Researcher: The target is a C40 family peptidase from Micromonosporaceae: MVSFALAQVGKRYVYATSGPNTYDCSGLVAAAYAKVGIKLPHQSEQIAAKGRRVPSGQWMPGDVIHTSGHVAIYIGGGKMVEAANPSSGVRVAPVRGGTAYRFL

The starting binder is a nanobody: QVQLVESGGGSVQPGESLRLSCQASGRGLDDYAFAWYRQAPGKQRELVARIFFLNYKDYGDSAWGRFTISRDNTRNTVYLQMTSLNVEDTAVYYCNGINVMPESLSDRKDYWGRGTQVTVSS

In silico complex, binder last:
Amino acid sequence: MVSFALAQVGKRYVYATSGPNTYDCSGLVAAAYAKVGIKLPHQSEQIAAKGRRVPSGQWMPGDVIHTSGHVAIYIGGGKMVEAANPSSGVRVAPVRGGTAYRFL
Amino acid sequence: QVQLVESGGGSVQPGESLRLSCQASGRGLDDYAFAWYRQAPGKQRELVARIFFLNYKDYGDSAWGRFTISRDNTRNTVYLQMTSLNVEDTAVYYCNGINVMPESLSDRKDYWGRGTQVTVSS
Repeated sequence: MVSFALAQVGKRYVYATSGPNTYDCSGLVAAAYAKVGIKLPHQSEQIAAKGRRVPSGQWMPGDVIHTSGHVAIYIGGGKMVEAANPSSGVRVAPVRGGTAYRFL
Repeated sequence: QVQLVESGGGSVQPGESLRLSCQASGRGLDDYAFAWYRQAPGKQRELVARIFFLNYKDYGDSAWGRFTISRDNTRNTVYLQMTSLNVEDTAVYYCNGINVMPESLSDRKDYWGRGTQVTVSS
């Protein structure tokens, strides 16, 4: 699932899309989890509401990082893959804070 | 600016193995994904393998199960270990580097090596 999300790096951000050509933040997360048979809602707050919270010292690759209005996939090493915004698209970025949720 | 230099190409017989190397130099290499592409005569350039931060890997259909990409961050070198080579693997193999952490898509730059020839013939 993480490798799928990383393969989307460089694609554009378009609101309300979940692939294969464009993504928004929750669309990327939902598409990645669909690859492993887990259906997530296409909305960042609803994804967080379905997840089991993970303390910051226990984050693992695949955990969903939630900040207000945004979700991304933690990949380890203090980094995440995200569909960030229309200017940046899908990219790797340092984790900027937030709360992690586990679905795996 | 990133520069990429491939080596390790050559002529081999079907069933043999070969390891390609790509030496990367430049600034901010930790922000880059590196890949091997290949182009056979009359064919389009195709992805063979790609490696990201923390050894996440993505393989093209032609490489699956036979080729392994790896990265040595202390030497800034990317390897492609090729096994069970066949005539259809004959191509120029290119190293590619692309920044995966840009603040803007328009600032995204990718870099290519000159390529190294791999020839598989009996």

How does it sit?

Modeller: These structures and binding effects are computed estimates, untested by experiment. With each chain numbered sequentially, the binder's CDR2 lays F52, F53, L54 and Y56 across target V2, L6, I75, G76 and K79. CDR3 covers target V9, G10 and R12 and follows the stretch from S87 to P94, making backbone hydrogen bonds.

Researcher: Binder M101 rests against target K79, V92, A93 and P94. Is M101L predicted to be the better binder?

Modeller: No, predicted far worse. No reliable pose emerges. Branched leucine may fit poorly where the longer, flexible methionine lies.

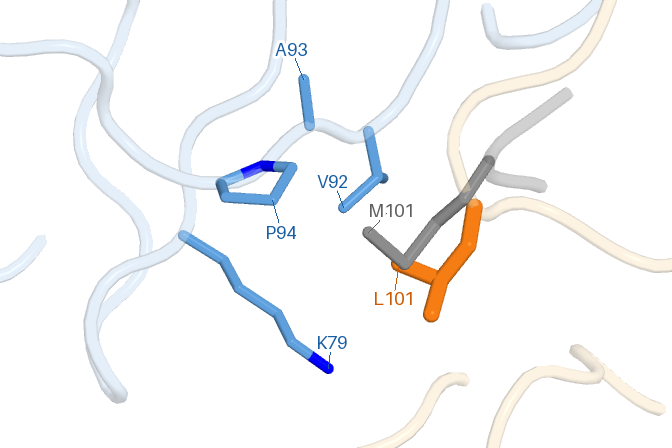
M101L is shown with the old side chain gray, the new one orange, and target K79, V92, A93 and P94 blue. These views use one predicted model apiece and draw its polar contacts as dashes; some don't hold up in repeat predictions, and the text doesn't count them.

Researcher: Binder F52 touches target L6. Does F52R tend to improve or spoil binding?

Modeller: It is predicted to spoil it badly. The design cannot be placed with confidence, plausibly because a charged side chain suits this hydrophobic helix contact poorly.

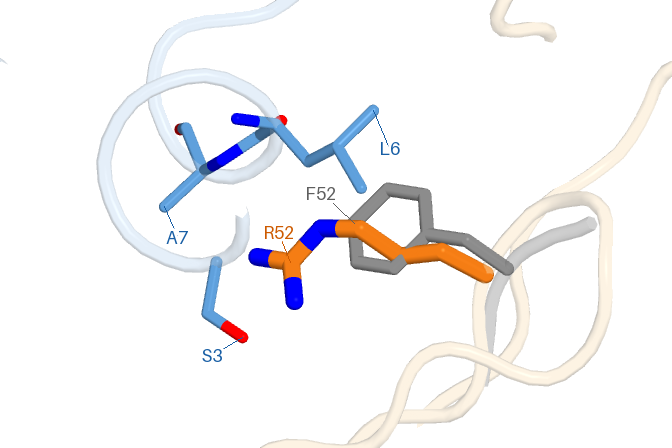
F52R is shown beside target S3, L6 and A7.

Researcher: Binder L105 contacts target G10, R12, S88 and G89 and bonds to S87 backbone to backbone, while binder R108 meets target V9. Tighter or looser after L105N with R108V?

Modeller: Looser, by prediction, with an uncertain pose. Polar asparagine may sacrifice leucine's packing, though either replacement could be responsible.

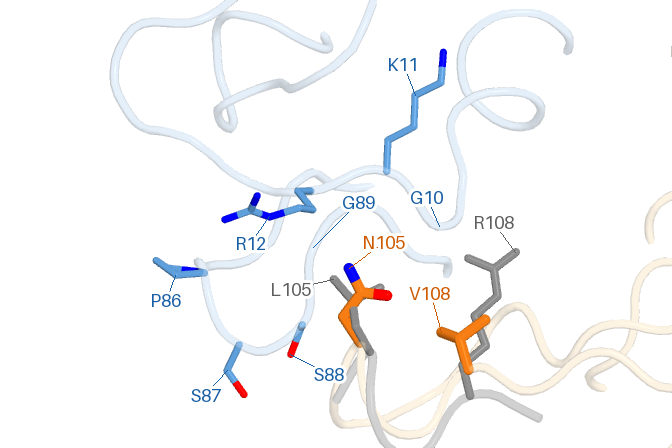
L105N and R108V appear with target G10 to R12 and P86 to G89.

Researcher: The backbone of binder E103 hydrogen-bonds to target S88. Does E103D make the association less stable?

Modeller: No, modelled stability is about the same, so the parent stays. Aspartate keeps that bond and adds a salt bridge to target R91, whose benefit may be offset by the cost of shedding water.

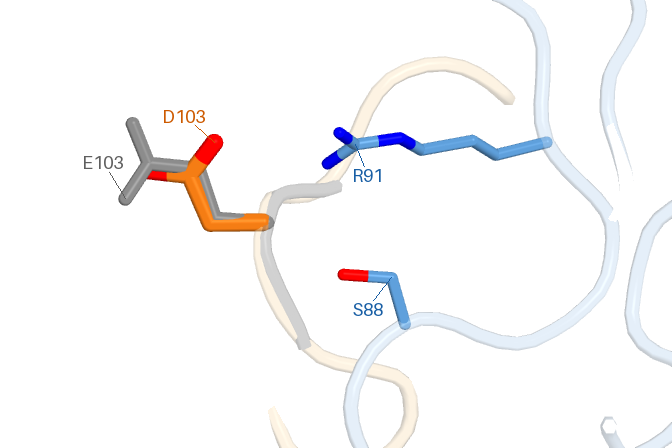
E103D is shown with target S88 and R91.

Researcher: Binder Y56 lies against target V2, L6 and I75 and hydrogen-bonds to the I75 backbone. Should I prioritize Y56F?

Modeller: No, predicted binding falls. There is no dependable pose, but phenylalanine lacks only the hydroxyl, which suggests that the hydrogen bond matters.

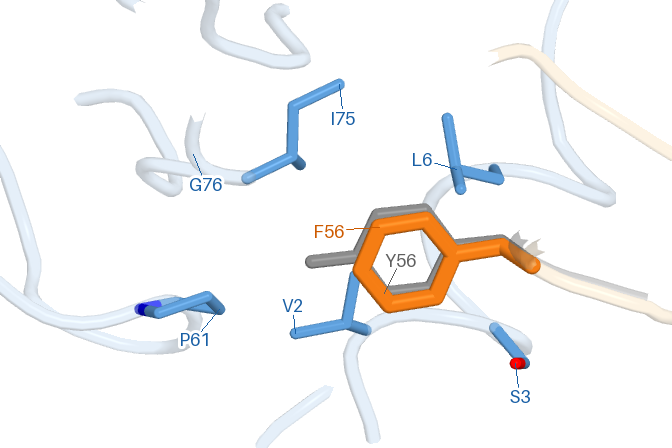
Y56F appears among target V2, L6, P61 and I75.

Researcher: Binder V100 touches target V9 and V92, pairing backbones with V92. Is V100I favourable alongside R108G, which removes another side chain touching V9?

Modeller: No, the prediction is unfavourable, and the placement is unresolved. Isoleucine might fit awkwardly, or glycine might loosen the loop; the pair doesn't separate these possibilities.

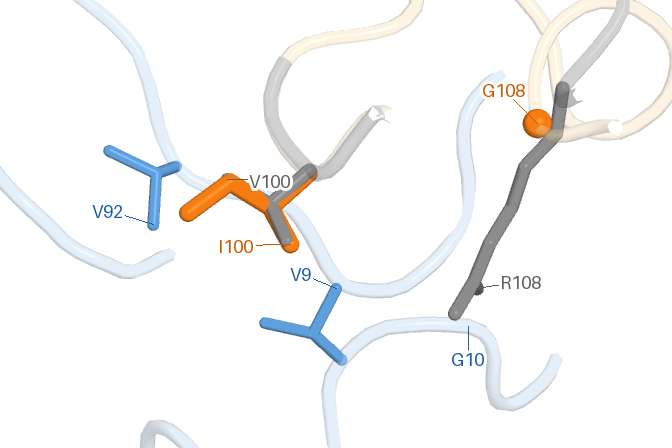
V100I and R108G are shown near target V9, G10 and V92.

Researcher: Binder F52 and Y56 share target L6, with Y56 also reaching target V2 and I75. Does F52Y with Y56L make a better binder?

Modeller: No, it is predicted worse, without a trustworthy pose. Leucine cannot supply tyrosine's hydrogen bond, a plausible cause, although F52Y may contribute.

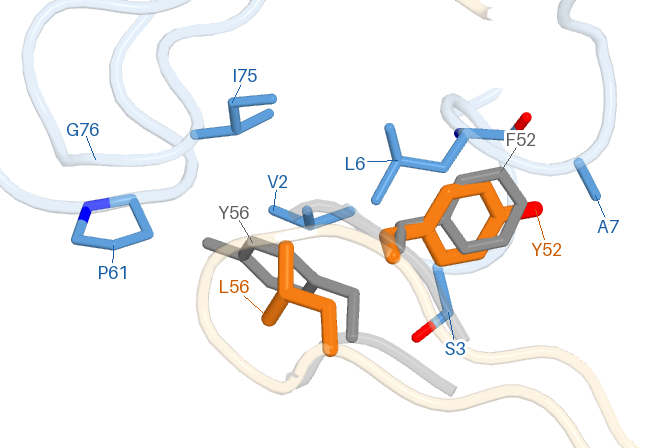
F52Y and Y56L appear with target V2, L6, A7 and I75.

Researcher: Binder M101 covers target K79 and V92 to P94, and binder L105 spans the target loops around G10 and S88. Does M101V with L105N improve or spoil binding?

Modeller: It is expected to spoil it. The new contacts are uncertain, but both replacements reduce nonpolar surface, which may weaken packing.

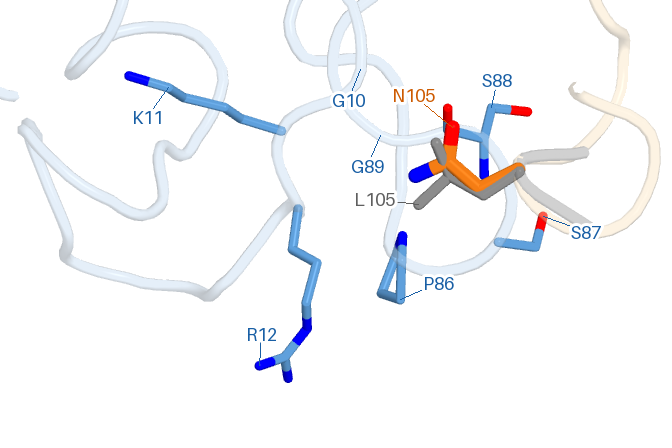
L105N is shown beside target G10, R12 and S87 to G89.

Researcher: Tighter or looser with M101F, at that same patch around target V92, plus R108L, at the contact with target V9?

Modeller: Much looser, as computed, with no clear binding arrangement. A rigid ring may not fit methionine's place, though its effect isn't isolated here.

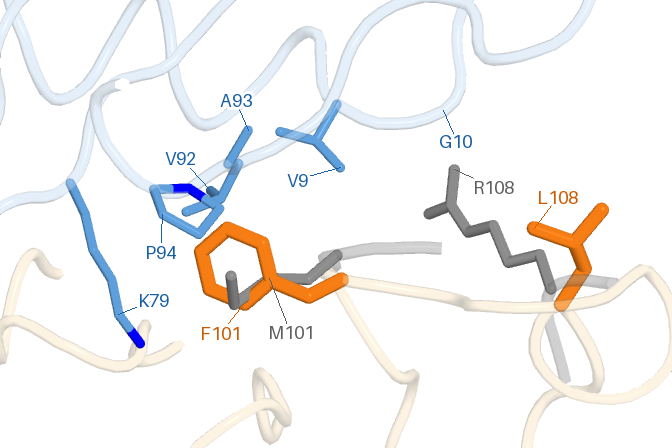
M101F and R108L are overlaid on the parent's pose near target V9, K79, V92 and P94.

Researcher: Does L105Y, where leucine lies against target G10, R12, S88 and G89, destabilize the association?

Modeller: No, predicted stability is similar, and the parent stays. Tyrosine keeps most contacts, loses target G89 and hydrogen-bonds to the G10 backbone. Binder R108 also bonds to target V90's backbone. There seems to be room for a ring, but the extra bonds bring no evident gain.

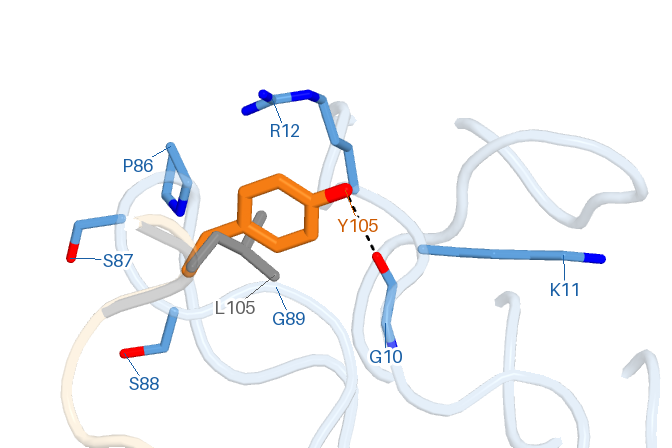
L105Y appears with target G10, R12, S87 and S88.

Researcher: Binder R108 leans on target V9. Should I prioritize R108Q?

Modeller: No particular reason to; expected binding is essentially unchanged, so it isn't kept. Glutamine only grazes target V9 and G10, suggesting that arginine's charge and packing contribute little.

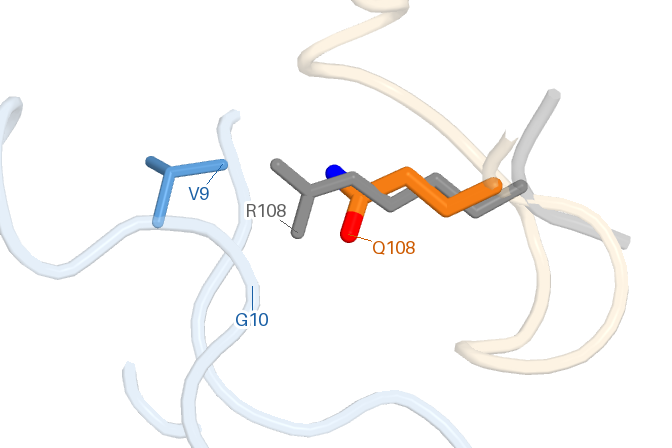
R108Q is shown beside target V9 and G10.

Researcher: Binder P102 makes a backbone hydrogen bond to target R91, and binder S104 just brushes target S87 and S88. Is P102A with S104T favourable?

Modeller: Yes, it is predicted favourable, and this design becomes the parent. A102 hardly reaches target R91, which now bonds to binder E103's backbone, while T104 remains peripheral. Removing proline may let the loop settle differently, but neither replacement can take sole credit.

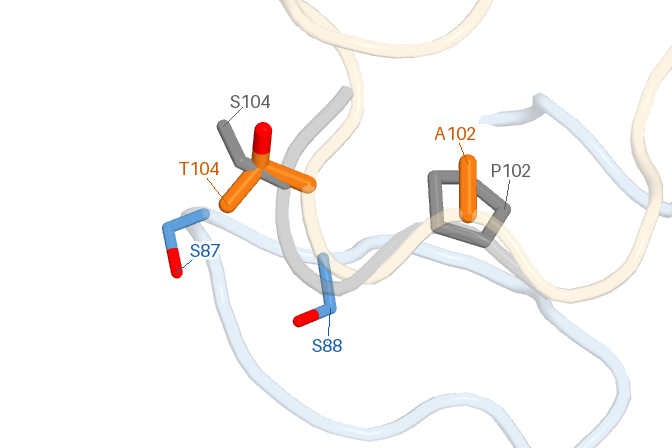
P102A and S104T appear near target S87 and S88.

Researcher: In this parent, F53 contacts target I75, K79 and V92, and E103's backbone bonds to target S88 and R91. Is F53W with E103R the better binder?

Modeller: No, predicted worse. W53 keeps target K79 but trades I75 and V92 for G76 and G77, and R103 retains only the S88 bond. Leaving those hydrophobic side chains may be the cost, though the charge reversal could also matter.

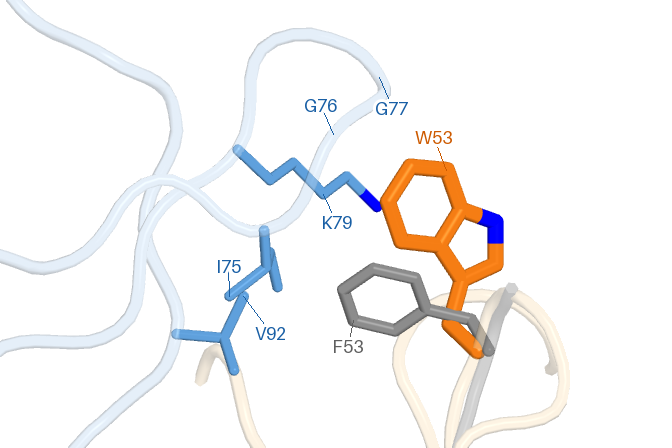
F53W is shown with target I75, G76, G77, K79 and V92.

Researcher: Tighter or looser after F53L alone, at that same patch of target I75, K79 and V92?

Modeller: Tighter, in the prediction, and it is carried forward. L53 touches target K79 and V92, while binder L54 picks up target I75. The smaller side chain may let CDR2 seat more comfortably.

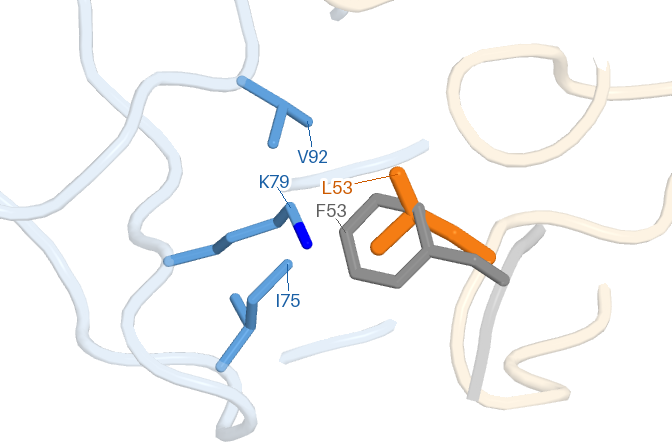
F53L appears beside target I75, K79 and V92.

Researcher: Binder Y56 still holds target V2, L6 and I75, and binder M101 still covers target K79 and V92 to P94. Does Y56S with M101Y destabilize the association?

Modeller: Yes, it is modelled as far less stable, with no convincing pose. Serine is probably too short to replace tyrosine, and a ring at 101 may crowd the target; either or both could explain it.

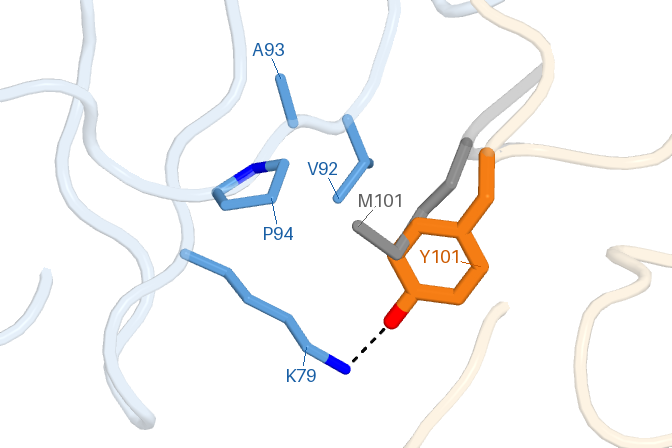
M101Y is shown against target K79, V92, A93 and P94.

Researcher: Should I prioritize Y56W with D58I? The tyrosine has those same contacts, including its bond to target I75, while the aspartate scarcely reaches target A7.

Modeller: Not especially; predicted binding is comparable, and the parent stays. W56 meets target V2, L6 and P61 and preserves the bond to the I75 backbone, presumably through its ring NH. Binder I58 contacts target S3.

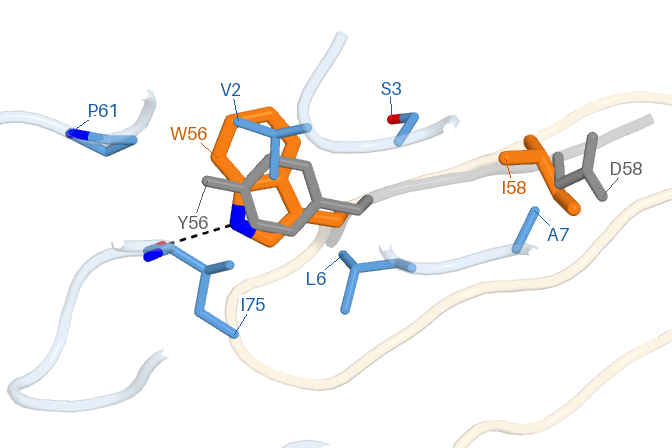
Y56W and D58I appear with target V2, S3, L6, P61 and I75.

Researcher: Binder V100 sits against target V9 and V92, and binder E103's backbone bonds to target S88 and R91. Is V100L with E103L favourable?

Modeller: Yes, it is computed to be favourable, and both enter the parent. L100 keeps the same partners and the backbone bond to target V92; L103 keeps the S88 bond but loses R91. These contacts don't explain the gain, and neither replacement is isolated.

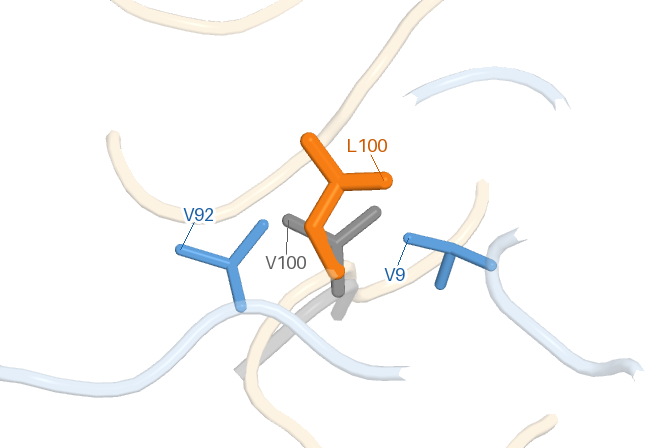
V100L is shown with target V9 and V92.

Researcher: Binder L53 now touches target I75 and V92, while M101 remains on target K79 and V92 to P94. Is L53W with M101L predicted better?

Modeller: No, predicted far worse, with no settled pose. M101L was very damaging alone, so it could account for this, though tryptophan may add to the loss.

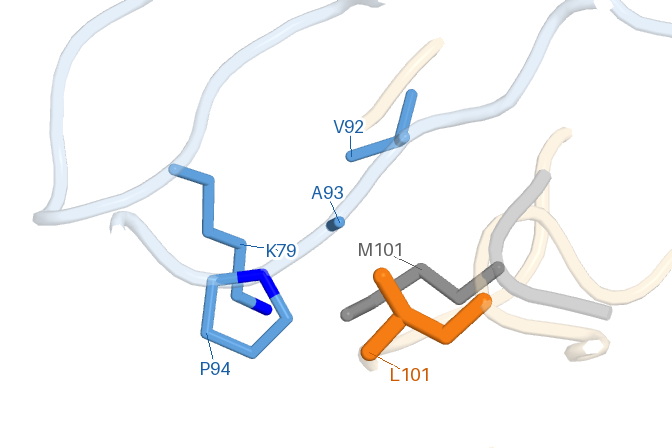
M101L appears beside target K79, V92, A93 and P94.

Researcher: Which design comes out best overall?

Modeller: The one carrying F53L, V100L, P102A, E103L and S104T, which has a confidently modelled interface and is predicted to bind far better than the start: QVQLVESGGGSVQPGESLRLSCQASGRGLDDYAFAWYRQAPGKQRELVARIFLLNYKDYGDSAWGRFTISRDNTRNTVYLQMTSLNVEDTAVYYCNGINLMALTLSDRKDYWGRGTQVTVSS

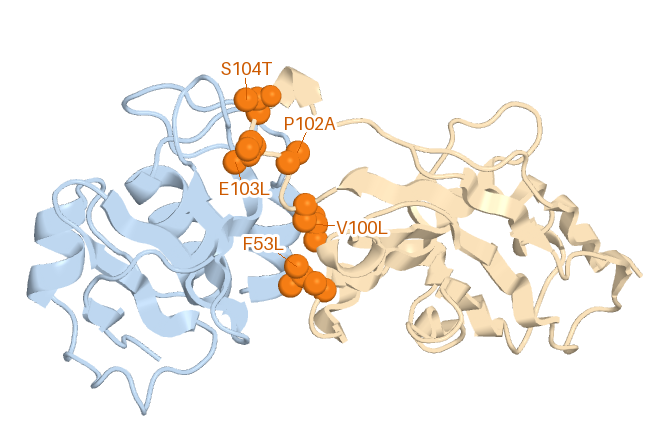
The final complex shows the target in pale blue, the binder in pale orange, and side chains that differ from the start as orange spheres.

Researcher: What does this target want from a binder?

Modeller: The predictions favor hydrophobic packing supported by backbone hydrogen bonds. In CDR2, that means phenylalanine at 52 against target L6, leucine at 53 near target V92, and an aromatic hydrogen-bond donor at 56 for target I75's backbone.

In CDR3, they favor methionine at 101 over target V92 to P94, leucine or tyrosine at 105, and backbone bonds to target S87, S88 and V92. Binder L100 with L103, and A102 with T104, are supported only as pairs, while 108 tolerates glutamine.

They argue against arginine at 52, losing the donor at 56, and leucine at 101, where other branched or aromatic side chains also look risky. An added salt bridge or hydrogen bond does not by itself promise tighter predicted binding.